# Side-chain edits at a nanobody interface with a Kribbella metalloprotease

The site on this Kribbella metalloprotease mixes nonpolar side chains with acidic and basic ones. A binder has to cover the nonpolar surface while leaving each nearby charge either in water or paired with a suitable partner. The binder examined here is a 124-residue nanobody (VHH).

Target sequence, which may be one domain of the protein: MIVTVTRSGGFAGLTKHGELDTSDQPDTDRLEDAVRALGAKDLGSGRPQPDRYVYRLVVRDAHDADATQHTVAEQDVDATTAWLLDRILS

Starting nanobody: DVQLVESGGGLVQPGGSLRLSCAASGFDFSDYFMGWFRQAPGKEREFIGAIGPGGSYTYYAVSEKGRFTISRDNSKNTLYLQMNSLRPEDTAVYYCAAAKYFIPLSSEEAYDYWGQGTLVTVSS

This is the structural model for those sequences.
């Protein structure tokens, strides 16, 4: 899977980007499990609180032209999603 | 043995700044979320913020409003808390803690390991 993350919002309005190919990682199964879990979660409205971030994740399978998108505001990020965001943005 | 050892506490005047350190040993520091908590006299321990294993995701309690910055250096197995614009209400024992995952980061139950704390006193 190719996963891209854009962090936007916050006080300064700066964006941060990250991208990760899960197949290139030693922990592919853990990463793909975390990505699949995004589809089963209630990620909220995607509307950030003032001065808080919003995260957009775009997931592409290696053989699929279509992408799945997830939008999560900082206040709605759970621990597993936080781990995934940290990994992709690092 | 797992150890988390906070340092850098002390007496500081209101409006001042202080940087706390948390030295970690006995576990794979780079695999853990790290968190900061504090406990003021007579109060319950409260969450300050947390940082992801890679150091790129941070989350702060709303009450901190940008005065505190969490960082980590995985090459030194060290967690940091930079505190600016300190107020008497920030007087507390400050604790670092480590969590693997699958738990709300603001809950004390999320954290497997805890330091012994360092005292910060903000007074005129």
């Amino acid at each position: 899977m190719i996963v891209t993350v854009t962090r936007s919002g916050g006080f300064a309005g700066l964006t941060k980007h990250g991208e990760l190919d899960t197949s290139d990682q030693p922990d592919t199964d853990r990463l793909e499990d975390a990505v699949r879990a995004l589809g089963a979660k209630d990620l909220g409205s995607g509307r950030p609180q003032p001065d808080r971030y919003v995260y957009r994740l775009v997931v592409r399978d290696a053989h699929d032209a279509d992408a799945t998108q997830h939008t999560v505001a900082e206040q709605d990020v759970d621990a597993t999603t936080a781990w995934l965001l940290d990994r992709i943005l690092s | 043995d797992v150890q988390l050892v906070e340092s850098g506490g002390g007496l500081v005047q209101p409006g001042g700044s202080l940087r706390l350190s948390c030295a970690a040993s006995g576990f794979d520091f780079s695999d853990y979320f790290m968190g900061w908590f504090r406990q003021a006299p007579g109060k319950e321990r409260e969450f300050i913020g947390a940082i992801g294993p890679g150091g790129s995701y941070t989350y702060y309690a709303v009450s901190e409003k940008g005065r505190f910055t969490i960082s980590r250096d995985n090459s030194k197995n060290t967690l940091y808390l930079q505190m600016n614009s300190l107020r008497p209400e920030d007087t507390a024992v400050y604790y670092c803690a480590a969590a693997k995952y699958f738990i709300p980061l603001s809950s004390e139950e999320a954290y497997d390991y805890w330091g012994q704390g360092t005292l910060v006193t903000v007074s005129s």

All structures and binding effects described here are computational predictions, with no experimental measurement behind them. Residues are numbered sequentially along each chain, not by an antibody scheme. Each step makes one edit to the baseline, the best design up to that point.

In the starting model, the binder's CDR2 loop hydrogen-bonds to target D86 through the backbone of G54, G55, S56 and Y57. Binder F33, Y57 and Y59 lay aromatic rings against the target, and the backbone of framework residue Y60 bonds to target R52.

## Step 1: P53Y

P53Y, in CDR2, sends computed binding sharply down. The proline only grazes target D86, and the tyrosine variant cannot be placed reliably on the target. So little direct contact is at stake that the cause is probably indirect: proline restricts the backbone and may shape the stretch of loop that follows it, or a larger side chain may not fit.

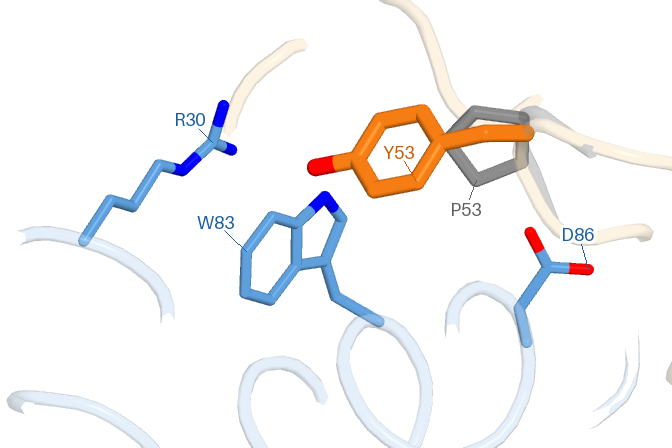
P53Y laid onto the earlier design's pose, with the old side chain in gray, the new one in orange and target R30, W83 and D86 in blue. Only one of the repeated predictions is pictured each time, with dashes for its possible hydrogen bonds; the description keeps to bonds found in a majority of the models.

## Step 2: Y57L

The Y57L variant is predicted to bind far worse than the baseline. Binder Y57 rests against target Y55, V77, A82, L85 and D86, a largely nonpolar patch, and with leucine the model finds no dependable binding position. Leucine is hydrophobic but shorter and branched, so the patch appears to need the reach and flat face of a ring.

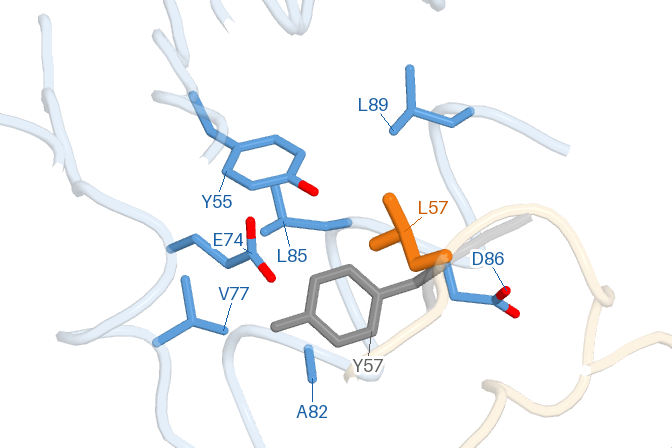
Y57L superimposed on the earlier pose, with target Y55, E74, V77, A82, L85, D86 and L89.

## Step 3: S56D

With S56D, also in CDR2, the design scores far below the baseline. The serine touches target L89 and S90 and hydrogen-bonds to S90, while its backbone bonds to D86. The variant's placement is uncertain. A likely difficulty is that aspartate brings a negative charge close to the carboxylate of target D86, although its extra bulk may also count.

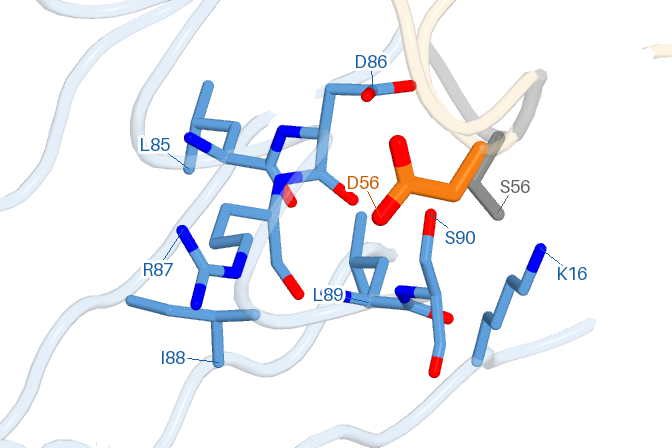
S56D overlaid on the earlier pose, among target K16, L85, D86, R87, I88, L89 and S90.

## Step 4: Y57W

Y57W lowers computed binding. No trustworthy arrangement emerges to show whether tryptophan keeps the tyrosine's contacts around target V77, A82 and L85. The penalty is smaller than for leucine, which suggests that aromatic character helps here but that the wider indole fits less well than tyrosine.

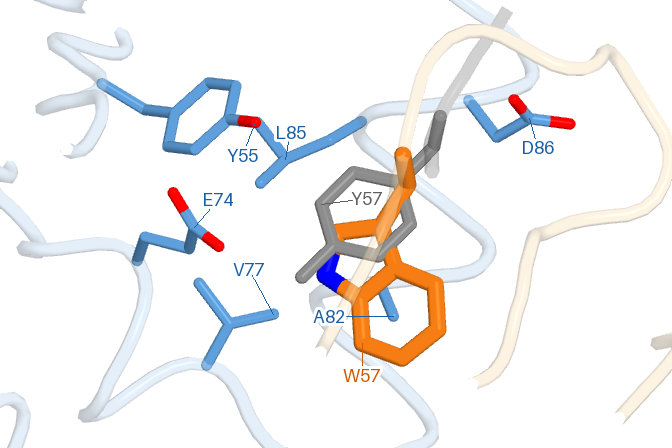
Y57W with target Y55, E74, V77, A82, L85 and D86.

## Step 5: F33D

Computed binding drops steeply with F33D, an edit in CDR1. The phenylalanine lies against target A82, whereas the aspartate variant has no well-defined docking position. An alanine methyl group offers a carboxylate nothing in exchange for the water it would shed, which plausibly adds to the cost of losing the ring.

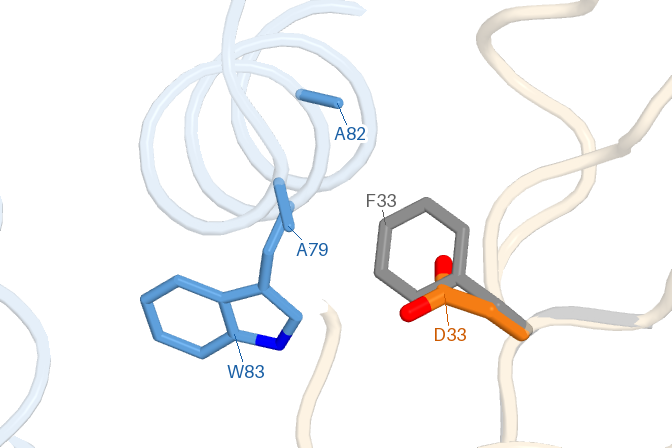
F33D placed on the earlier pose, beside target A79, A82 and W83.

## Step 6: G55S

G55S scores below the baseline. Binder G55 contributes a backbone hydrogen bond to target D86, and the serine variant is modelled too uncertainly to say whether that bond survives. Glycine can adopt backbone angles that strain other residues, so even a small side chain may distort this part of CDR2.

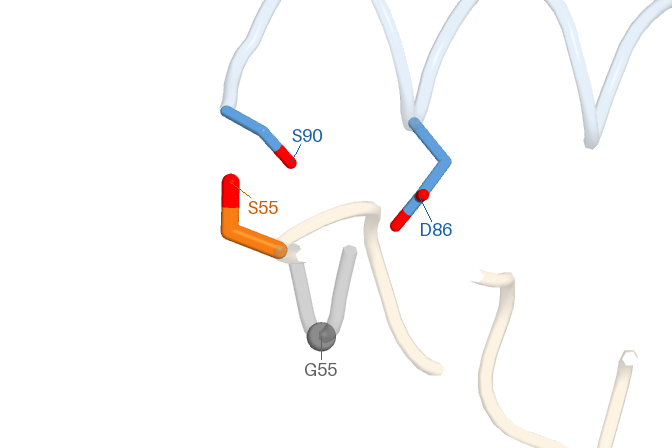
G55S laid onto the earlier pose, near target D86 and S90.

## Step 7: S56R

The nanobody carrying S56R is predicted to bind much worse, and the starting design remains the baseline. The serine's contacts with target D86, L89 and S90 give way to an unresolved complex. A positive charge might seem to suit the neighbourhood of D86, yet arginine fares badly just as aspartate does. Limited room, or a cost for burying either charge, would account for both results.

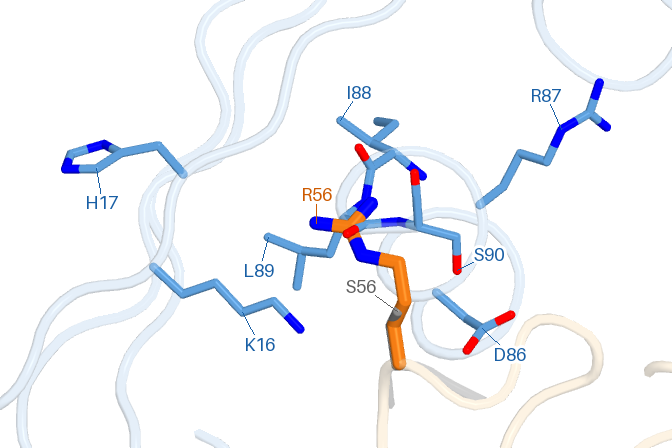
S56R superimposed on the earlier pose, with target K16, H17, D86, R87, I88, L89 and S90.

## Step 8: F102A

Computed binding goes up with F102A, in CDR3, and the variant becomes the baseline. Phenylalanine and alanine each make only marginal contact with target A79, so the contacts do not explain the gain. One possibility is that a bulky ring with little to rest on hinders the seating of the neighbouring loops.

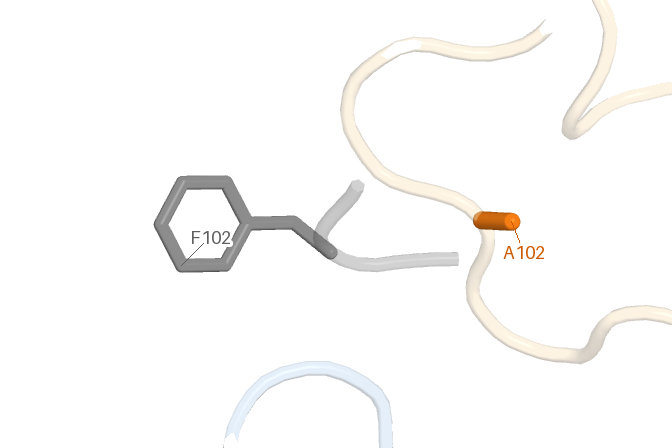
F102A with the old binder laid onto the new pose and no target residue near enough to be drawn.

## Step 9: G55H

G55H scores far below the new baseline. The glycine's backbone bonds to target D86, while the histidine variant yields no credible bound structure. Histidine carries a heavier penalty than the smaller serine did on the earlier baseline, consistent with a tight turn that has little space for any side chain.

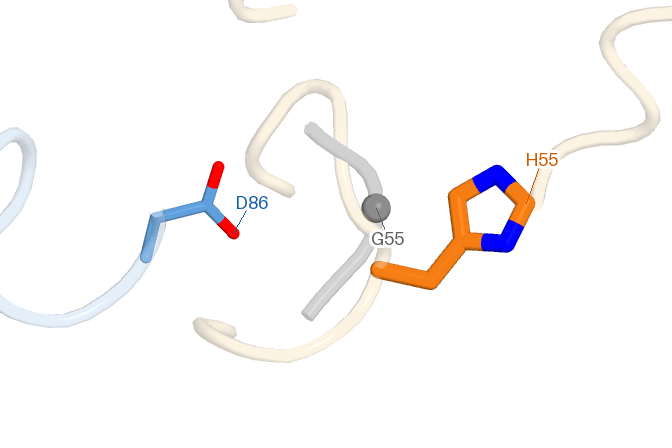
G55H next to target D86.

## Step 10: F33S

The F33S variant is predicted to bind worse and is not carried forward. In the current baseline, binder F33 contacts both A82 and W83 of the target, whereas serine touches A79 instead.

The interface also shifts elsewhere. Binder D31 gains a salt bridge with target R30, binder P53 meets target W83, and binder Y59 meets target Q75. Meanwhile, binder S56 loses its packing against target L89 and its hydrogen bonds to the L89 backbone and to S90. The new contacts apparently do not make up for the lost ones. Together with F33D, this points to a need for a large nonpolar side chain at position 33.

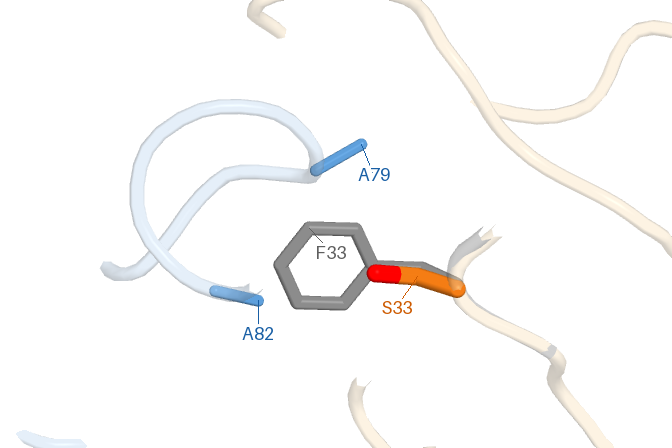
F33S with target A79 and A82, the old binder overlaid on the new pose.

## Step 11: Y57L

Y57L, now made alongside F102A, again brings computed binding far down. The tyrosine still spans target Y55, V77, A82, L85 and D86, and the leucine variant again lacks a reliable placement. The CDR3 edit does not seem to lessen the dependence on this ring.

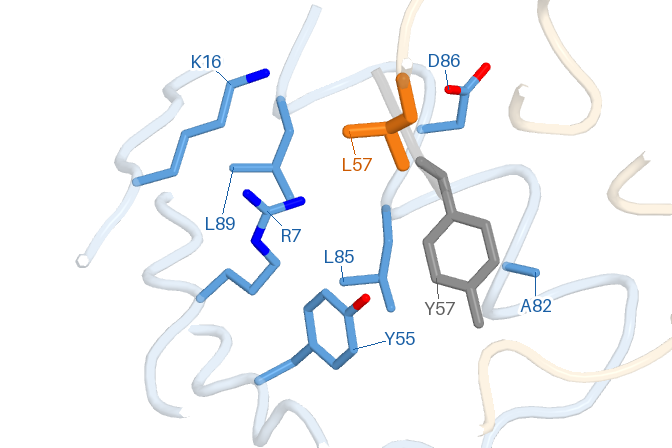
Y57L with target R7, K16, Y55, A82, L85, D86 and L89.

## Step 12: Y59D

Y59D, at the far end of CDR2, leaves the design far below the baseline in computed binding. Binder Y59 lies against target R52 and E74, and the aspartate variant cannot be positioned with confidence. Although aspartate could in principle pair with the arginine, it removes a broad packing surface and may be repelled by the glutamate.

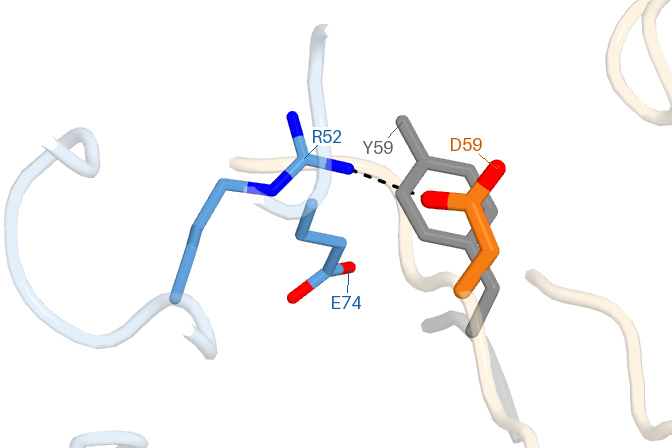
Y59D with target R52 and E74.

## Step 13: G54F

The G54F variant is predicted to bind better, and the edit joins F102A in the baseline. Glycine at this CDR2 position offers only a backbone hydrogen bond to target D86. Phenylalanine keeps that bond, adds a backbone bond to target S90, and settles its ring against target W83, D86 and R87.

The gain probably comes from covering more of the helical surface, where a tryptophan ring and an arginine side chain are both good partners for a phenyl group. Adjacent glycines can thus behave very differently: binder position 54 accepts a large ring, while position 55 is penalized even for serine.

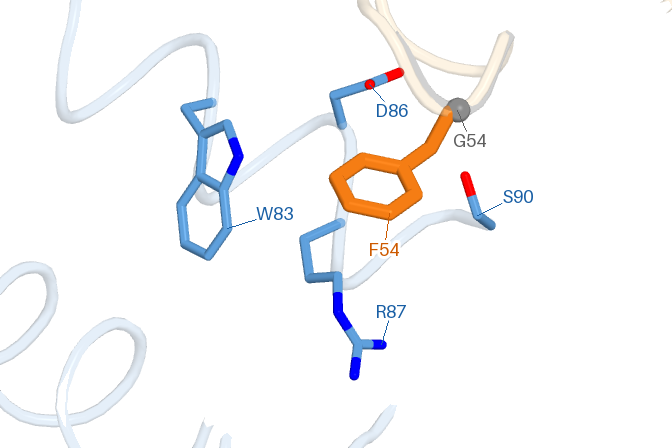
G54F with target W83, D86, R87 and S90.

## Step 14: Y59F

Computed binding is essentially unchanged by Y59F, so the baseline keeps its tyrosine. Either ring makes contact with target R52 and E74. The hydroxyl therefore seems dispensable, and the contrast with Y59D suggests that the uncharged aromatic surface is what matters.

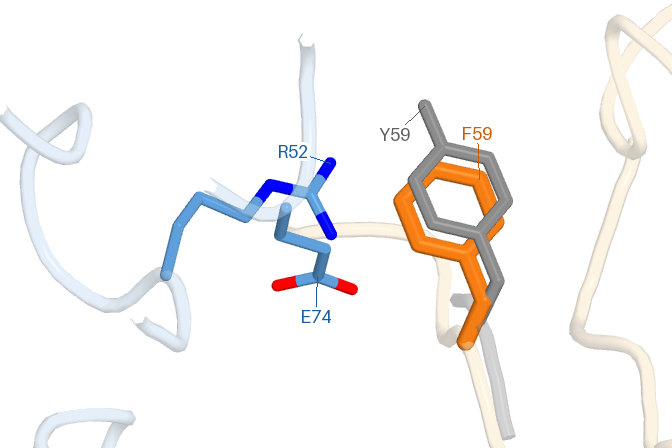
Y59F beside target R52 and E74.

## Step 15: P53Y

On the F102A/G54F baseline, P53Y once more scores far lower. The proline still only brushes target D86, and the tyrosine variant again has no settled position. The same result with either glycine or phenylalanine at binder position 54 supports a structural role for the proline.

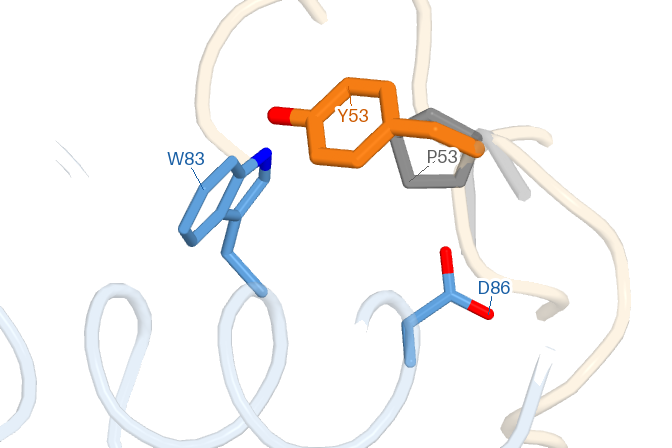
P53Y placed on the earlier pose, near target W83 and D86.

## Step 16: S56G

S56G scores above the baseline and is carried forward. The serine packs against target L89 and S90 and hydrogen-bonds to their backbones and to the S90 side chain. Glycine gives up these contacts, retains the backbone bond to target D86 and forms a new one to target K16. Elsewhere, binder V62 comes into contact with target R52, and binder F54 loses its backbone bond to target S90.

Giving up hydrogen bonds need not be costly, since polar groups at a protein surface can often bond to water instead. Removing the side chain may let the loop sit more comfortably around target D86 and reach K16. That reading also fits the large penalties for the bulkier aspartate and arginine.

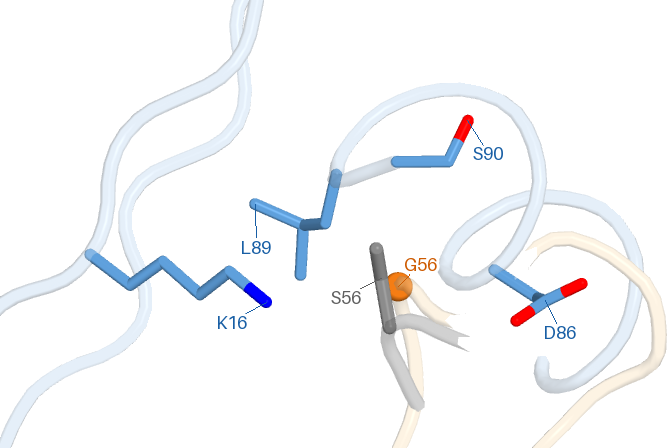
S56G with target K16, D86, L89 and S90.

## Step 17: P53E

With P53E, the nanobody is predicted to bind far worse, and the baseline stands. The proline's contact with target D86 is slight, and the glutamate variant gives no dependable complex. Repulsion from D86 may contribute, but neutral tyrosine is also heavily penalized, so loss of the compact, rigid proline is the simpler shared explanation.

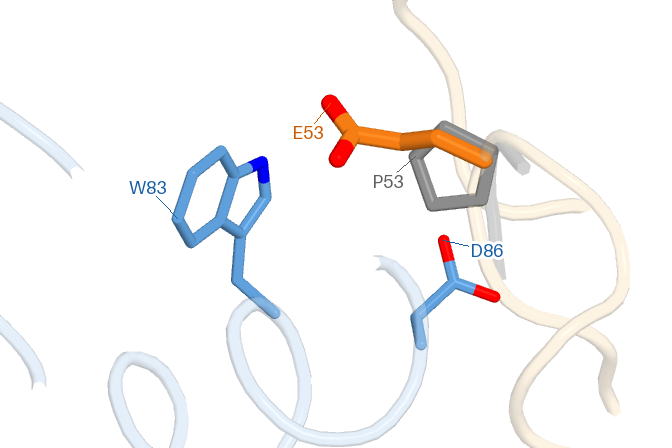
P53E laid onto the earlier pose, with target W83 and D86.

## The G54F/S56G/F102A design

The highest-ranked variant is G54F/S56G/F102A. It is predicted to bind far better than the starting nanobody, and its interface is modelled with confidence.

Final sequence: DVQLVESGGGLVQPGGSLRLSCAASGFDFSDYFMGWFRQAPGKEREFIGAIGPFGGYTYYAVSEKGRFTISRDNSKNTLYLQMNSLRPEDTAVYYCAAAKYAIPLSSEEAYDYWGQGTLVTVSS

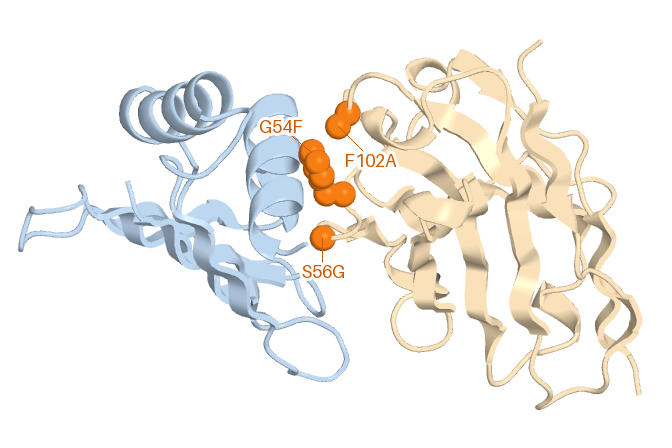
The whole final complex, with the target in pale blue, the binder in pale orange and the side chains that differ from the start as orange spheres.

## What the predictions favor at this site

The predictions favor a CDR2 loop whose backbone, from position 54 to 57, hydrogen-bonds to target D86. Proline at 53 and glycines at 55 and 56 rank best, probably because they let the loop take that shape.

Aromatic side chains supply the surrounding packing. Binder Y57 covers the patch formed by target Y55, V77, A82 and L85, binder F33 meets target A82 and W83, and binder F54 lies against target W83 and R87. At position 59, tyrosine and phenylalanine serve about equally against target R52 and E74. In CDR3, alanine is preferred to phenylalanine at 102, where it joins binder I103 against target A79.

The framework also takes part in the final model, although no edit tests it. Binder Y60 and V62 contact target R52. Binder K65 touches target F11 and D51 and forms a salt bridge with E74, while lying close to the like charge of R52.

The predictions disfavor the charged replacements tried at binder positions 33, 53, 56 and 59, and any added side chain tried at 55. They also argue against replacing the proline at 53, giving up the ring at 33, or exchanging Y57 for either leucine or tryptophan.